Reshaping a nanobody against a cold-shock protein

A tryptophan lay on the strands of the target, a cold-shock protein from Cellvibrionales, in a site it shared with phenylalanines and lysine-bearing loops. A nanobody was altered against this site one mutant at a time, each made from the best design so far, the incumbent. All structures and changes in binding described here were predicted by computation, and none was measured.

Target: MNLSNVSFSLPRRRKAAEGREIGTVKWFSGSKGFGFITRDNGEEIFVHFRSMQKDSKRLGPGLDVEYAIVEGDKGPEAADVVVV

Starting nanobody: QVKLQESGGGLVQPGESLTLSCAVSVRNFRDYILGWYRQAPGKQREMVASIAGSGFTIYLDSVKGRFTVSRDNTKNTVKLQMNSLKPEDTAIYYCNAENVEGDDEAEYWGQGTQVTVSS

Co-folded model of the target and the binder:
Amino acid sequence: MNLSNVSFSLPRRRKAAEGREIGTVKWFSGSKGFGFITRDNGEEIFVHFRSMQKDSKRLGPGLDVEYAIVEGDKGPEAADVVVV
Amino acid sequence: QVKLQESGGGLVQPGESLTLSCAVSVRNFRDYILGWYRQAPGKQREMVASIAGSGFTIYLDSVKGRFTVSRDNTKNTVKLQMNSLKPEDTAIYYCNAENVEGDDEAEYWGQGTQVTVSS
């Protein structure tokens, strides 16, 4: 095996399932029931508390989450959000 | 110390408009989510409208299309334009500020301003 071509595999965010993304919670207001996730491309996507799975952890800044994207009234929003 | 002061409440007829204003005494106003809540006698307090630092807004379904929340980051104010008022909008309206982008989580409330829509 040629050691000069060894690729260092750094720990990375888990690969999302087909049709989903992984992003990082920017902020979430429990009292107001909504927040924003920062996507890998730096864009922000809206999340409402109703889009979280029932047994999901409470969202907080810096948590990694996996979600689907759906089209909402005000643009794309995160759906079926799971803390990963 | 954070202080919130509402103004603009009053007695109006159905179909009329009011503008509520709230002055928020903070140094980093843009870090705060601002909101308007209301509470009618015998009912739970409910969020009416909220506006994030980015300008993103969310509304209670029953006021969508009639109420508009806005913020002025230069004057540290948040306003609620209430059009087509109905008797069921009668309540004490509270300004709310929540810091979600700083190191601490803090939520602050004003004293409230009465809005009464005659029946």

Residues are numbered sequentially along each chain, with no antibody scheme. At the start, the binder's CDR2 loop lay over the target's Trp27, Phe34, Phe36 and Phe46, while its CDR3 loop reached Trp27, Ser29, Ser31 and Lys32. Every swap below was in the binder.

1. The first mutant changed Phe56 to Trp in CDR2 and Glu101 to Ser in CDR3. This form of the binder was predicted to grip the target about as tightly. Trp56 kept the old ring's contacts with the target's Phe36, Phe46 and Lys74 but lost Phe34, and Ser101 gave up the glutamate's contact with Trp27. Neither lost contact seemed essential, but with no gain the starting design remained the incumbent.

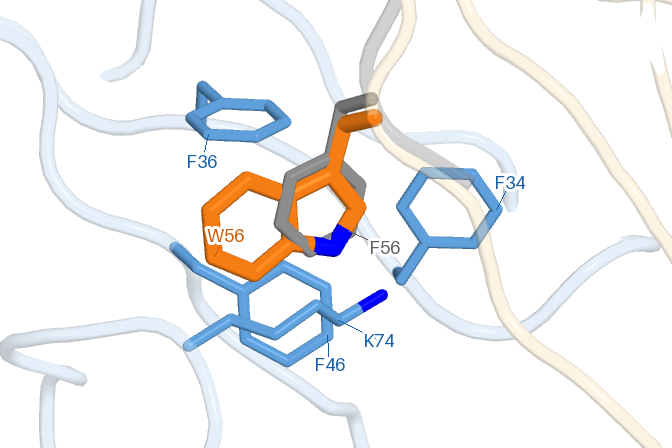
Phe56 to Trp beside target Phe34, Phe36, Phe46 and Lys74, with the old side chain gray, the new one orange and target residues blue. Only one of the repeated predictions is pictured each time, with dashes for its possible hydrogen bonds; the text follows the consensus of the predictions, so the two can differ.

2. Due to the swap of Ser50 to Lys in CDR2, the modelled interaction was severely undermined. The small serine had rested against the target's Phe34, whereas the mutant could not be placed reliably on the target. A long, positive side chain probably fitted badly between that ring and the target's own Lys32.

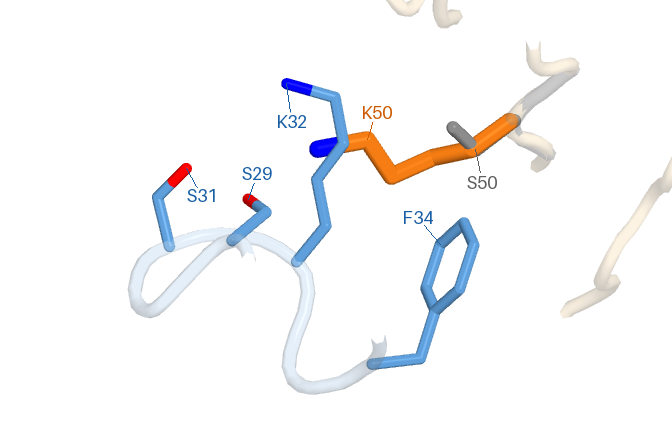
Ser50 to Lys, laid onto the earlier pose, near target Ser29, Ser31, Lys32 and Phe34.

3. In silico, Ser54 to Asn with Ile58 to Val, both in CDR2, raised affinity for the target. Ser54 had made no lasting contact, but the longer asparagine hydrogen-bonded to the target's Glu44, a natural acceptor for an amide. Val58 kept isoleucine's contact with Phe34 and also met Phe46. Either swap could have supplied the gain, and both passed into the new incumbent.

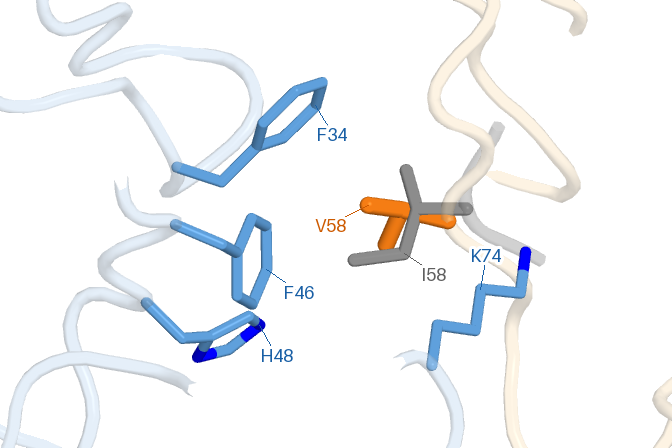
Ile58 to Val among target Phe34, Phe46, His48 and Lys74.

4. With Ile33 to Gly in CDR1 and Phe56 to Leu, the binder was expected to grip less tightly. Ile33 had nestled against the target's Trp27 and Lys32, while glycine only grazed Lys32 and Phe34. Leu56 kept Phe46 and Lys74 but traded Phe36 for Glu77. The binder shifted, gaining framework contacts with the target's Ser31 and losing hydrogen bonds to Glu44 and Lys74. Both swaps removed nonpolar surface, which may have unseated it.

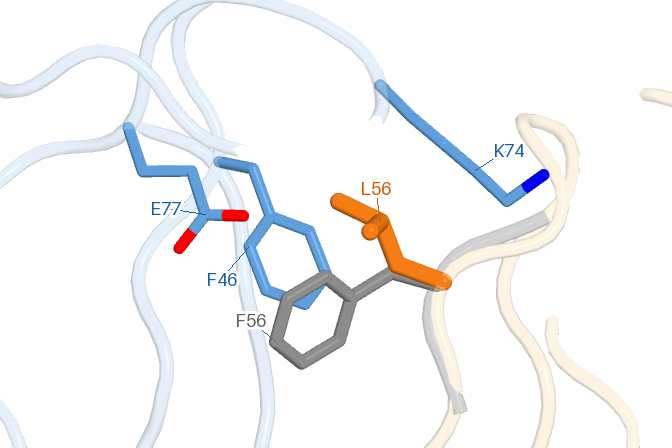
Phe56 to Leu, with the old binder laid onto the new pose, near target Phe46, Lys74 and Glu77.

5. Shortening Glu107 to Asp in CDR3 undermined the predicted interaction. The glutamate had hydrogen-bonded to the target's Ser31 and formed a salt bridge with Lys32, but aspartate merely brushed Ser31. Since the charge was unchanged, the likely cause was reach: the acid now sat one carbon closer to the backbone.

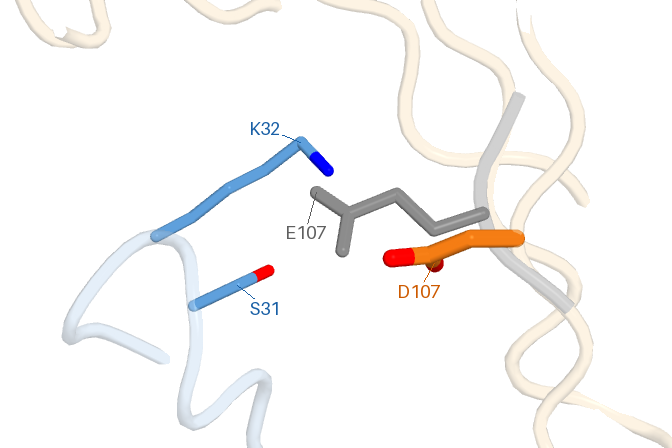
Glu107 to Asp beside target Ser31 and Lys32.

6. Phe56 to Asn, together with Glu98 to Val in CDR3, sharply lowered the computed affinity. No trustworthy bound arrangement emerged. The mutant lacked both the ring that had covered the target's Phe36, Phe46 and Lys74 and the acid that had bonded to Ser29, Ser31 and Lys32. Either loss might have been enough.

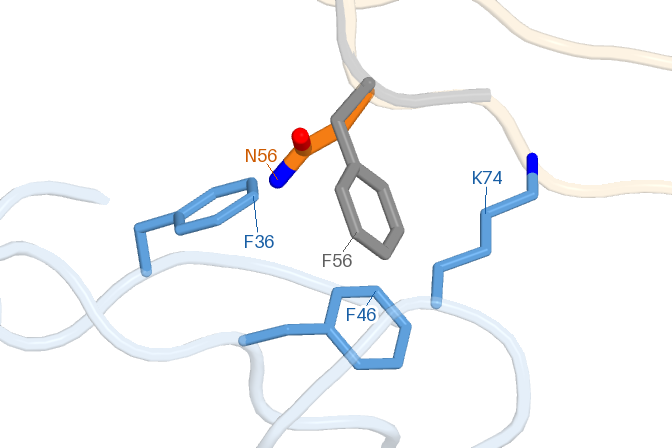
Phe56 to Asn, laid onto the earlier pose, near target Phe36, Phe46 and Lys74.

7. The Ala52 to Pro form of the binder, altered in CDR2, gripped more tightly in the prediction. Alanine had touched only the target's Trp27. Proline touched Phe34 too, and the binder's Asn54 settled against Phe36. Proline's nonpolar ring often packs well on aromatic faces, and it may also have stiffened the loop. This mutant became the incumbent.

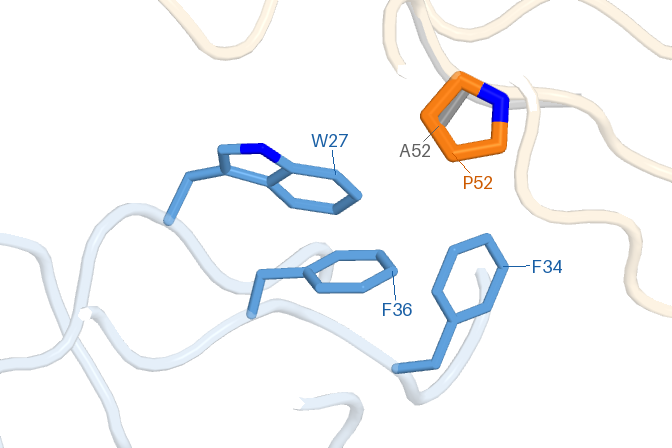
Ala52 to Pro beside target Trp27, Phe34 and Phe36.

8. When Ile33 to Phe was combined with Val58 back to Ile, the modelled interaction was badly weakened. Phe33 added the target's Ser29 and Phe34 to its existing partners, Trp27 and Lys32, while Ile58 lost Phe46. New contacts also appeared in CDR2, so the contacts alone did not explain so large a fall. The ring at position 33 may have crowded the site, although the swaps were not separated.

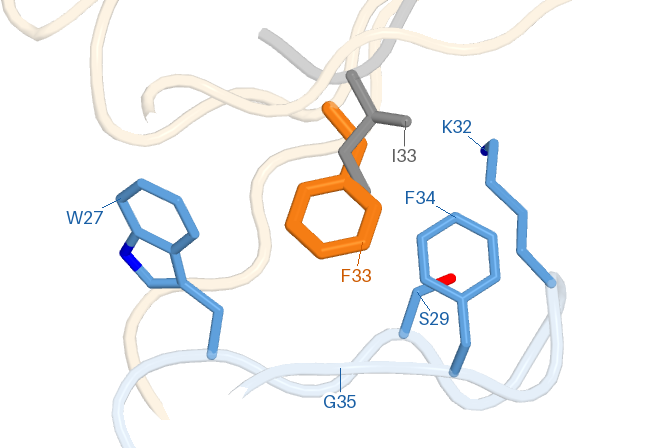
Ile33 to Phe among target Trp27, Ser29, Lys32 and Phe34.

9. In silico, Phe56 to Tyr left affinity essentially unaltered. Tyrosine lay against the same target residues, Phe36, Phe46 and Lys74, and its hydroxyl gained no hydrogen bond to the target. As with tryptophan earlier, another aromatic ring seemed able to do the job. The incumbent kept Phe56.

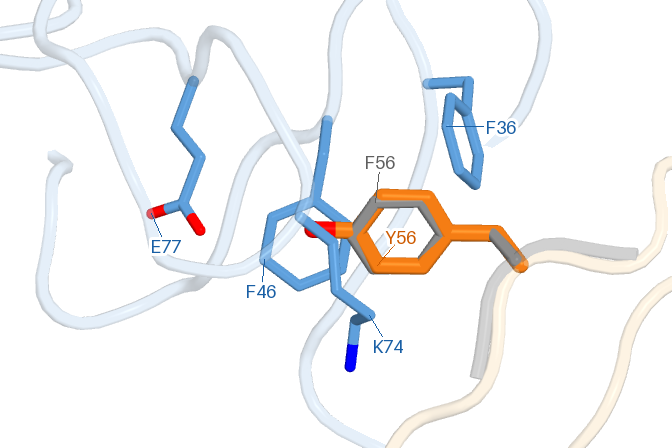
Phe56 to Tyr near target Phe36, Phe46, Lys74 and Glu77.

10. The mutant carrying Phe56 to Leu and Glu98 to Asp was predicted to hold the target far less tightly. Its position on the target was too uncertain to read contacts from. Leucine offered no flat ring to the target's Phe36 and Phe46, and aspartate may have fallen short of Ser29, Ser31 and Lys32. The blame could not be divided.

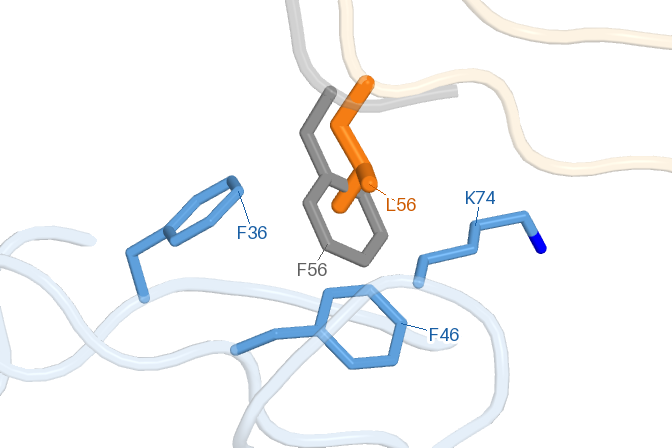
Phe56 to Leu near target Phe36, Phe46 and Lys74.

11. Due to Ile33 to Leu and Glu98 to Val, the computed interaction was greatly undermined. Leu33 still met the target's Trp27 and Lys32 and added Phe34, though the binder's Pro52 moved from Phe34 to Phe36. Val98 lost the glutamate's hydrogen bonds and salt bridge and scarcely reached Lys32. A new hydrogen bond from framework Tyr37 to that lysine evidently did not compensate. The missing acid was the likelier cause, but it was not tested alone.

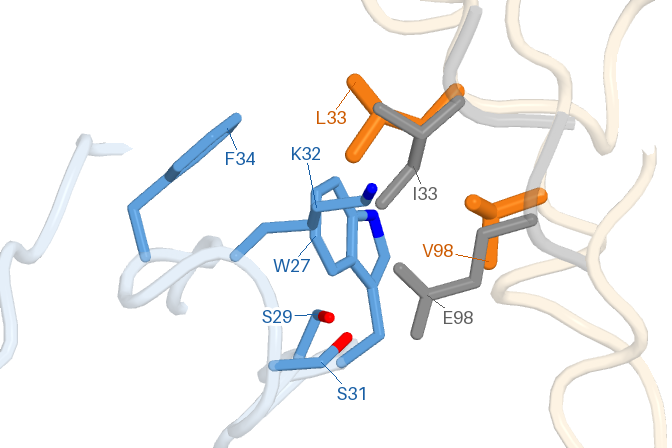
Ile33 to Leu and Glu98 to Val near target Trp27, Ser29, Ser31, Lys32 and Phe34.

12. Pro52 to Gly with Phe56 to Val brought a steep drop in predicted affinity, and no dependable model of the complex was obtained. Together, the old side chains had covered the target's Trp27, Phe34, Phe36 and Phe46. Shrinking both presumably left those rings poorly covered, and glycine may have loosened CDR2.

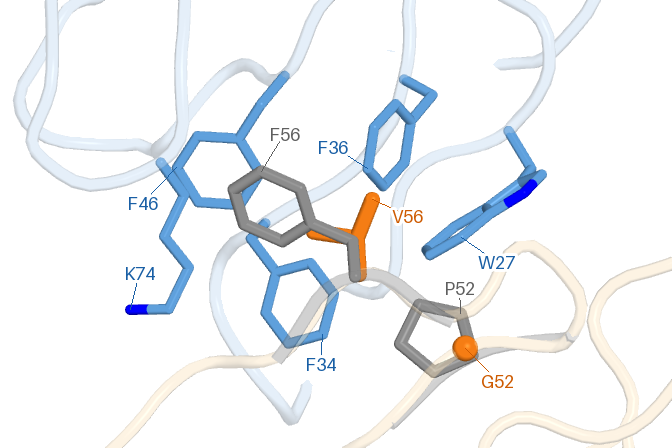
Pro52 to Gly and Phe56 to Val, laid onto the earlier pose, near target Trp27, Phe34, Phe36, Phe46 and Lys74.

13. With Asn54 to Thr and, in CDR3, Val100 to Ile, the binder's modelled grip was weaker. Ile100 leaned on the target's Trp27 just as valine had. Thr54, however, only skimmed Phe36 and Glu44, losing asparagine's packing and hydrogen bond. That pointed toward threonine's shorter reach, without ruling out a cost from isoleucine.

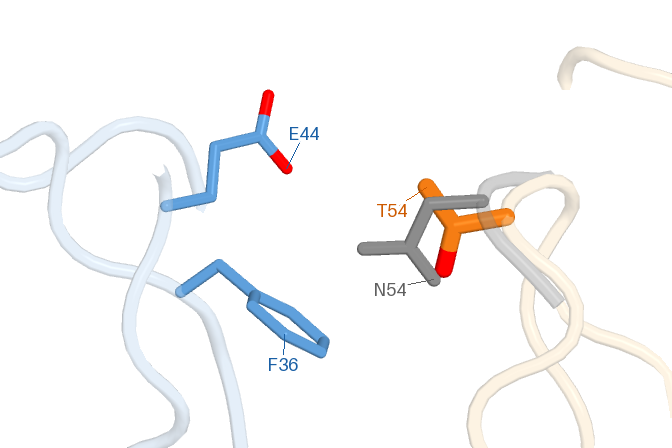
Asn54 to Thr beside target Phe36 and Glu44.

14. Under Gly53 to Ala and Asn54 to Lys, both in CDR2, the predicted interaction suffered heavily. Position 53 stayed clear of the target. Lys54 formed no salt bridge with the target's Glu44, despite their opposite charges, and hardly met Phe36, which the binder's Phe56 also lost. A new salt bridge from the binder's Asp61 to the target's Arg50 did not rescue the mutant. Lysine may have fitted poorly, or alanine may have disturbed a turn that needed glycine.

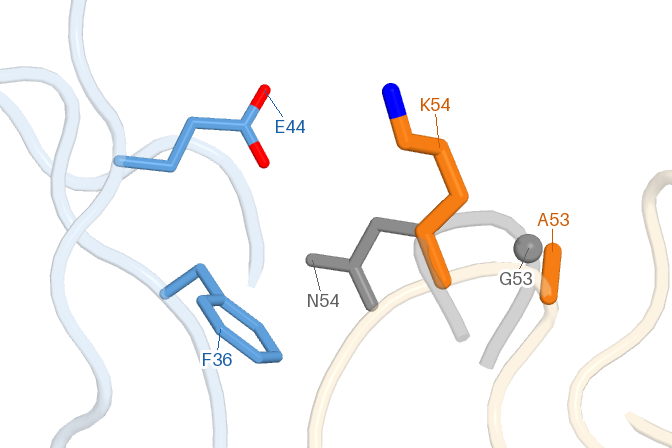
Gly53 to Ala and Asn54 to Lys near target Phe36 and Glu44.

15. In silico, Ile33 to Tyr lowered affinity drastically. Isoleucine had fitted against the target's Trp27 and Lys32, but the tyrosine mutant found no convincing placement. Because this swap came alone, it supported the earlier suspicion that an aromatic ring was too bulky here.

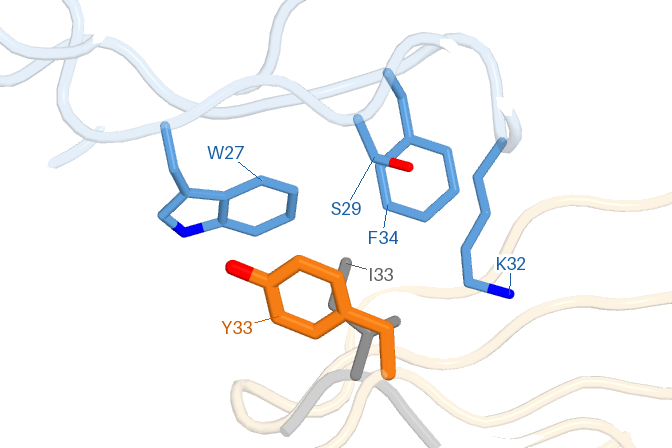
Ile33 to Tyr among target Trp27, Ser29, Lys32 and Phe34.

16. The Ala106 to Thr form of the binder, changed in CDR3, was expected to grip about as tightly. Neither residue made steady contact with the target, which probably explained the indifference, although the binder's Tyr37 came to rest on the target's Lys32. The incumbent stayed.

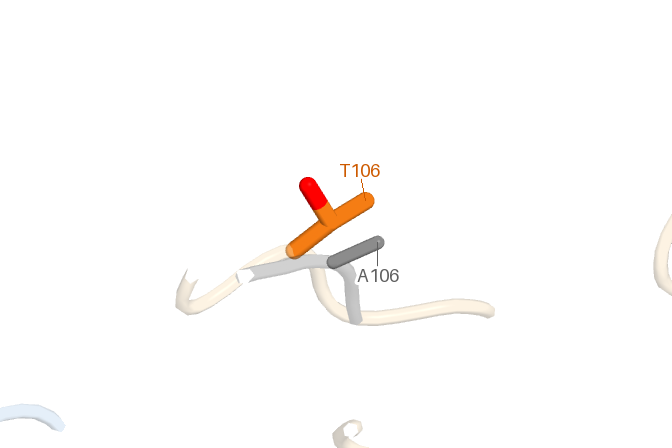
Ala106 to Thr, with no target residue close enough to be drawn.

The best design was mutant 7, carrying Ala52 to Pro, Ser54 to Asn and Ile58 to Val. It was predicted to bind better than the starting nanobody, with moderate confidence in the modelled interface.

Final nanobody: QVKLQESGGGLVQPGESLTLSCAVSVRNFRDYILGWYRQAPGKQREMVASIPGNGFTVYLDSVKGRFTVSRDNTKNTVKLQMNSLKPEDTAIYYCNAENVEGDDEAEYWGQGTQVTVSS

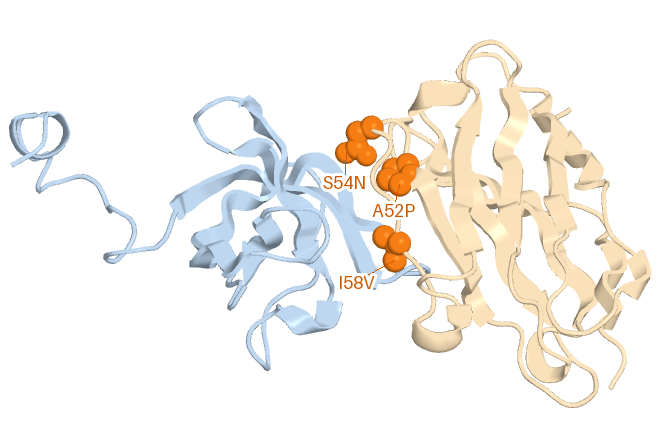
The final complex, with the target pale blue, the binder pale orange and the side chains that differ from the start as orange spheres.

Over the target's aromatic patch, the predictions favored close nonpolar packing from the binder: Pro52 on Trp27 and Phe34, Val58 on Phe34 and Phe46, and an aromatic ring at 56 on Phe36, Phe46 and Lys74. They also favored Ile33 between Trp27 and Lys32, and a small residue such as serine at 50. At the polar edges they favored side chains of the right length, with the binder's Asn54 reaching Glu44, Glu98 reaching Ser29, Ser31 and Lys32, and Glu107 reaching Lys32.

The clearest things to avoid, each tested alone, were lysine at 50, tyrosine at 33 and aspartate at 107. The predictions also went against non-aromatic residues at 56 and replacements for Asn54 or Glu98, though that evidence came only from paired swaps.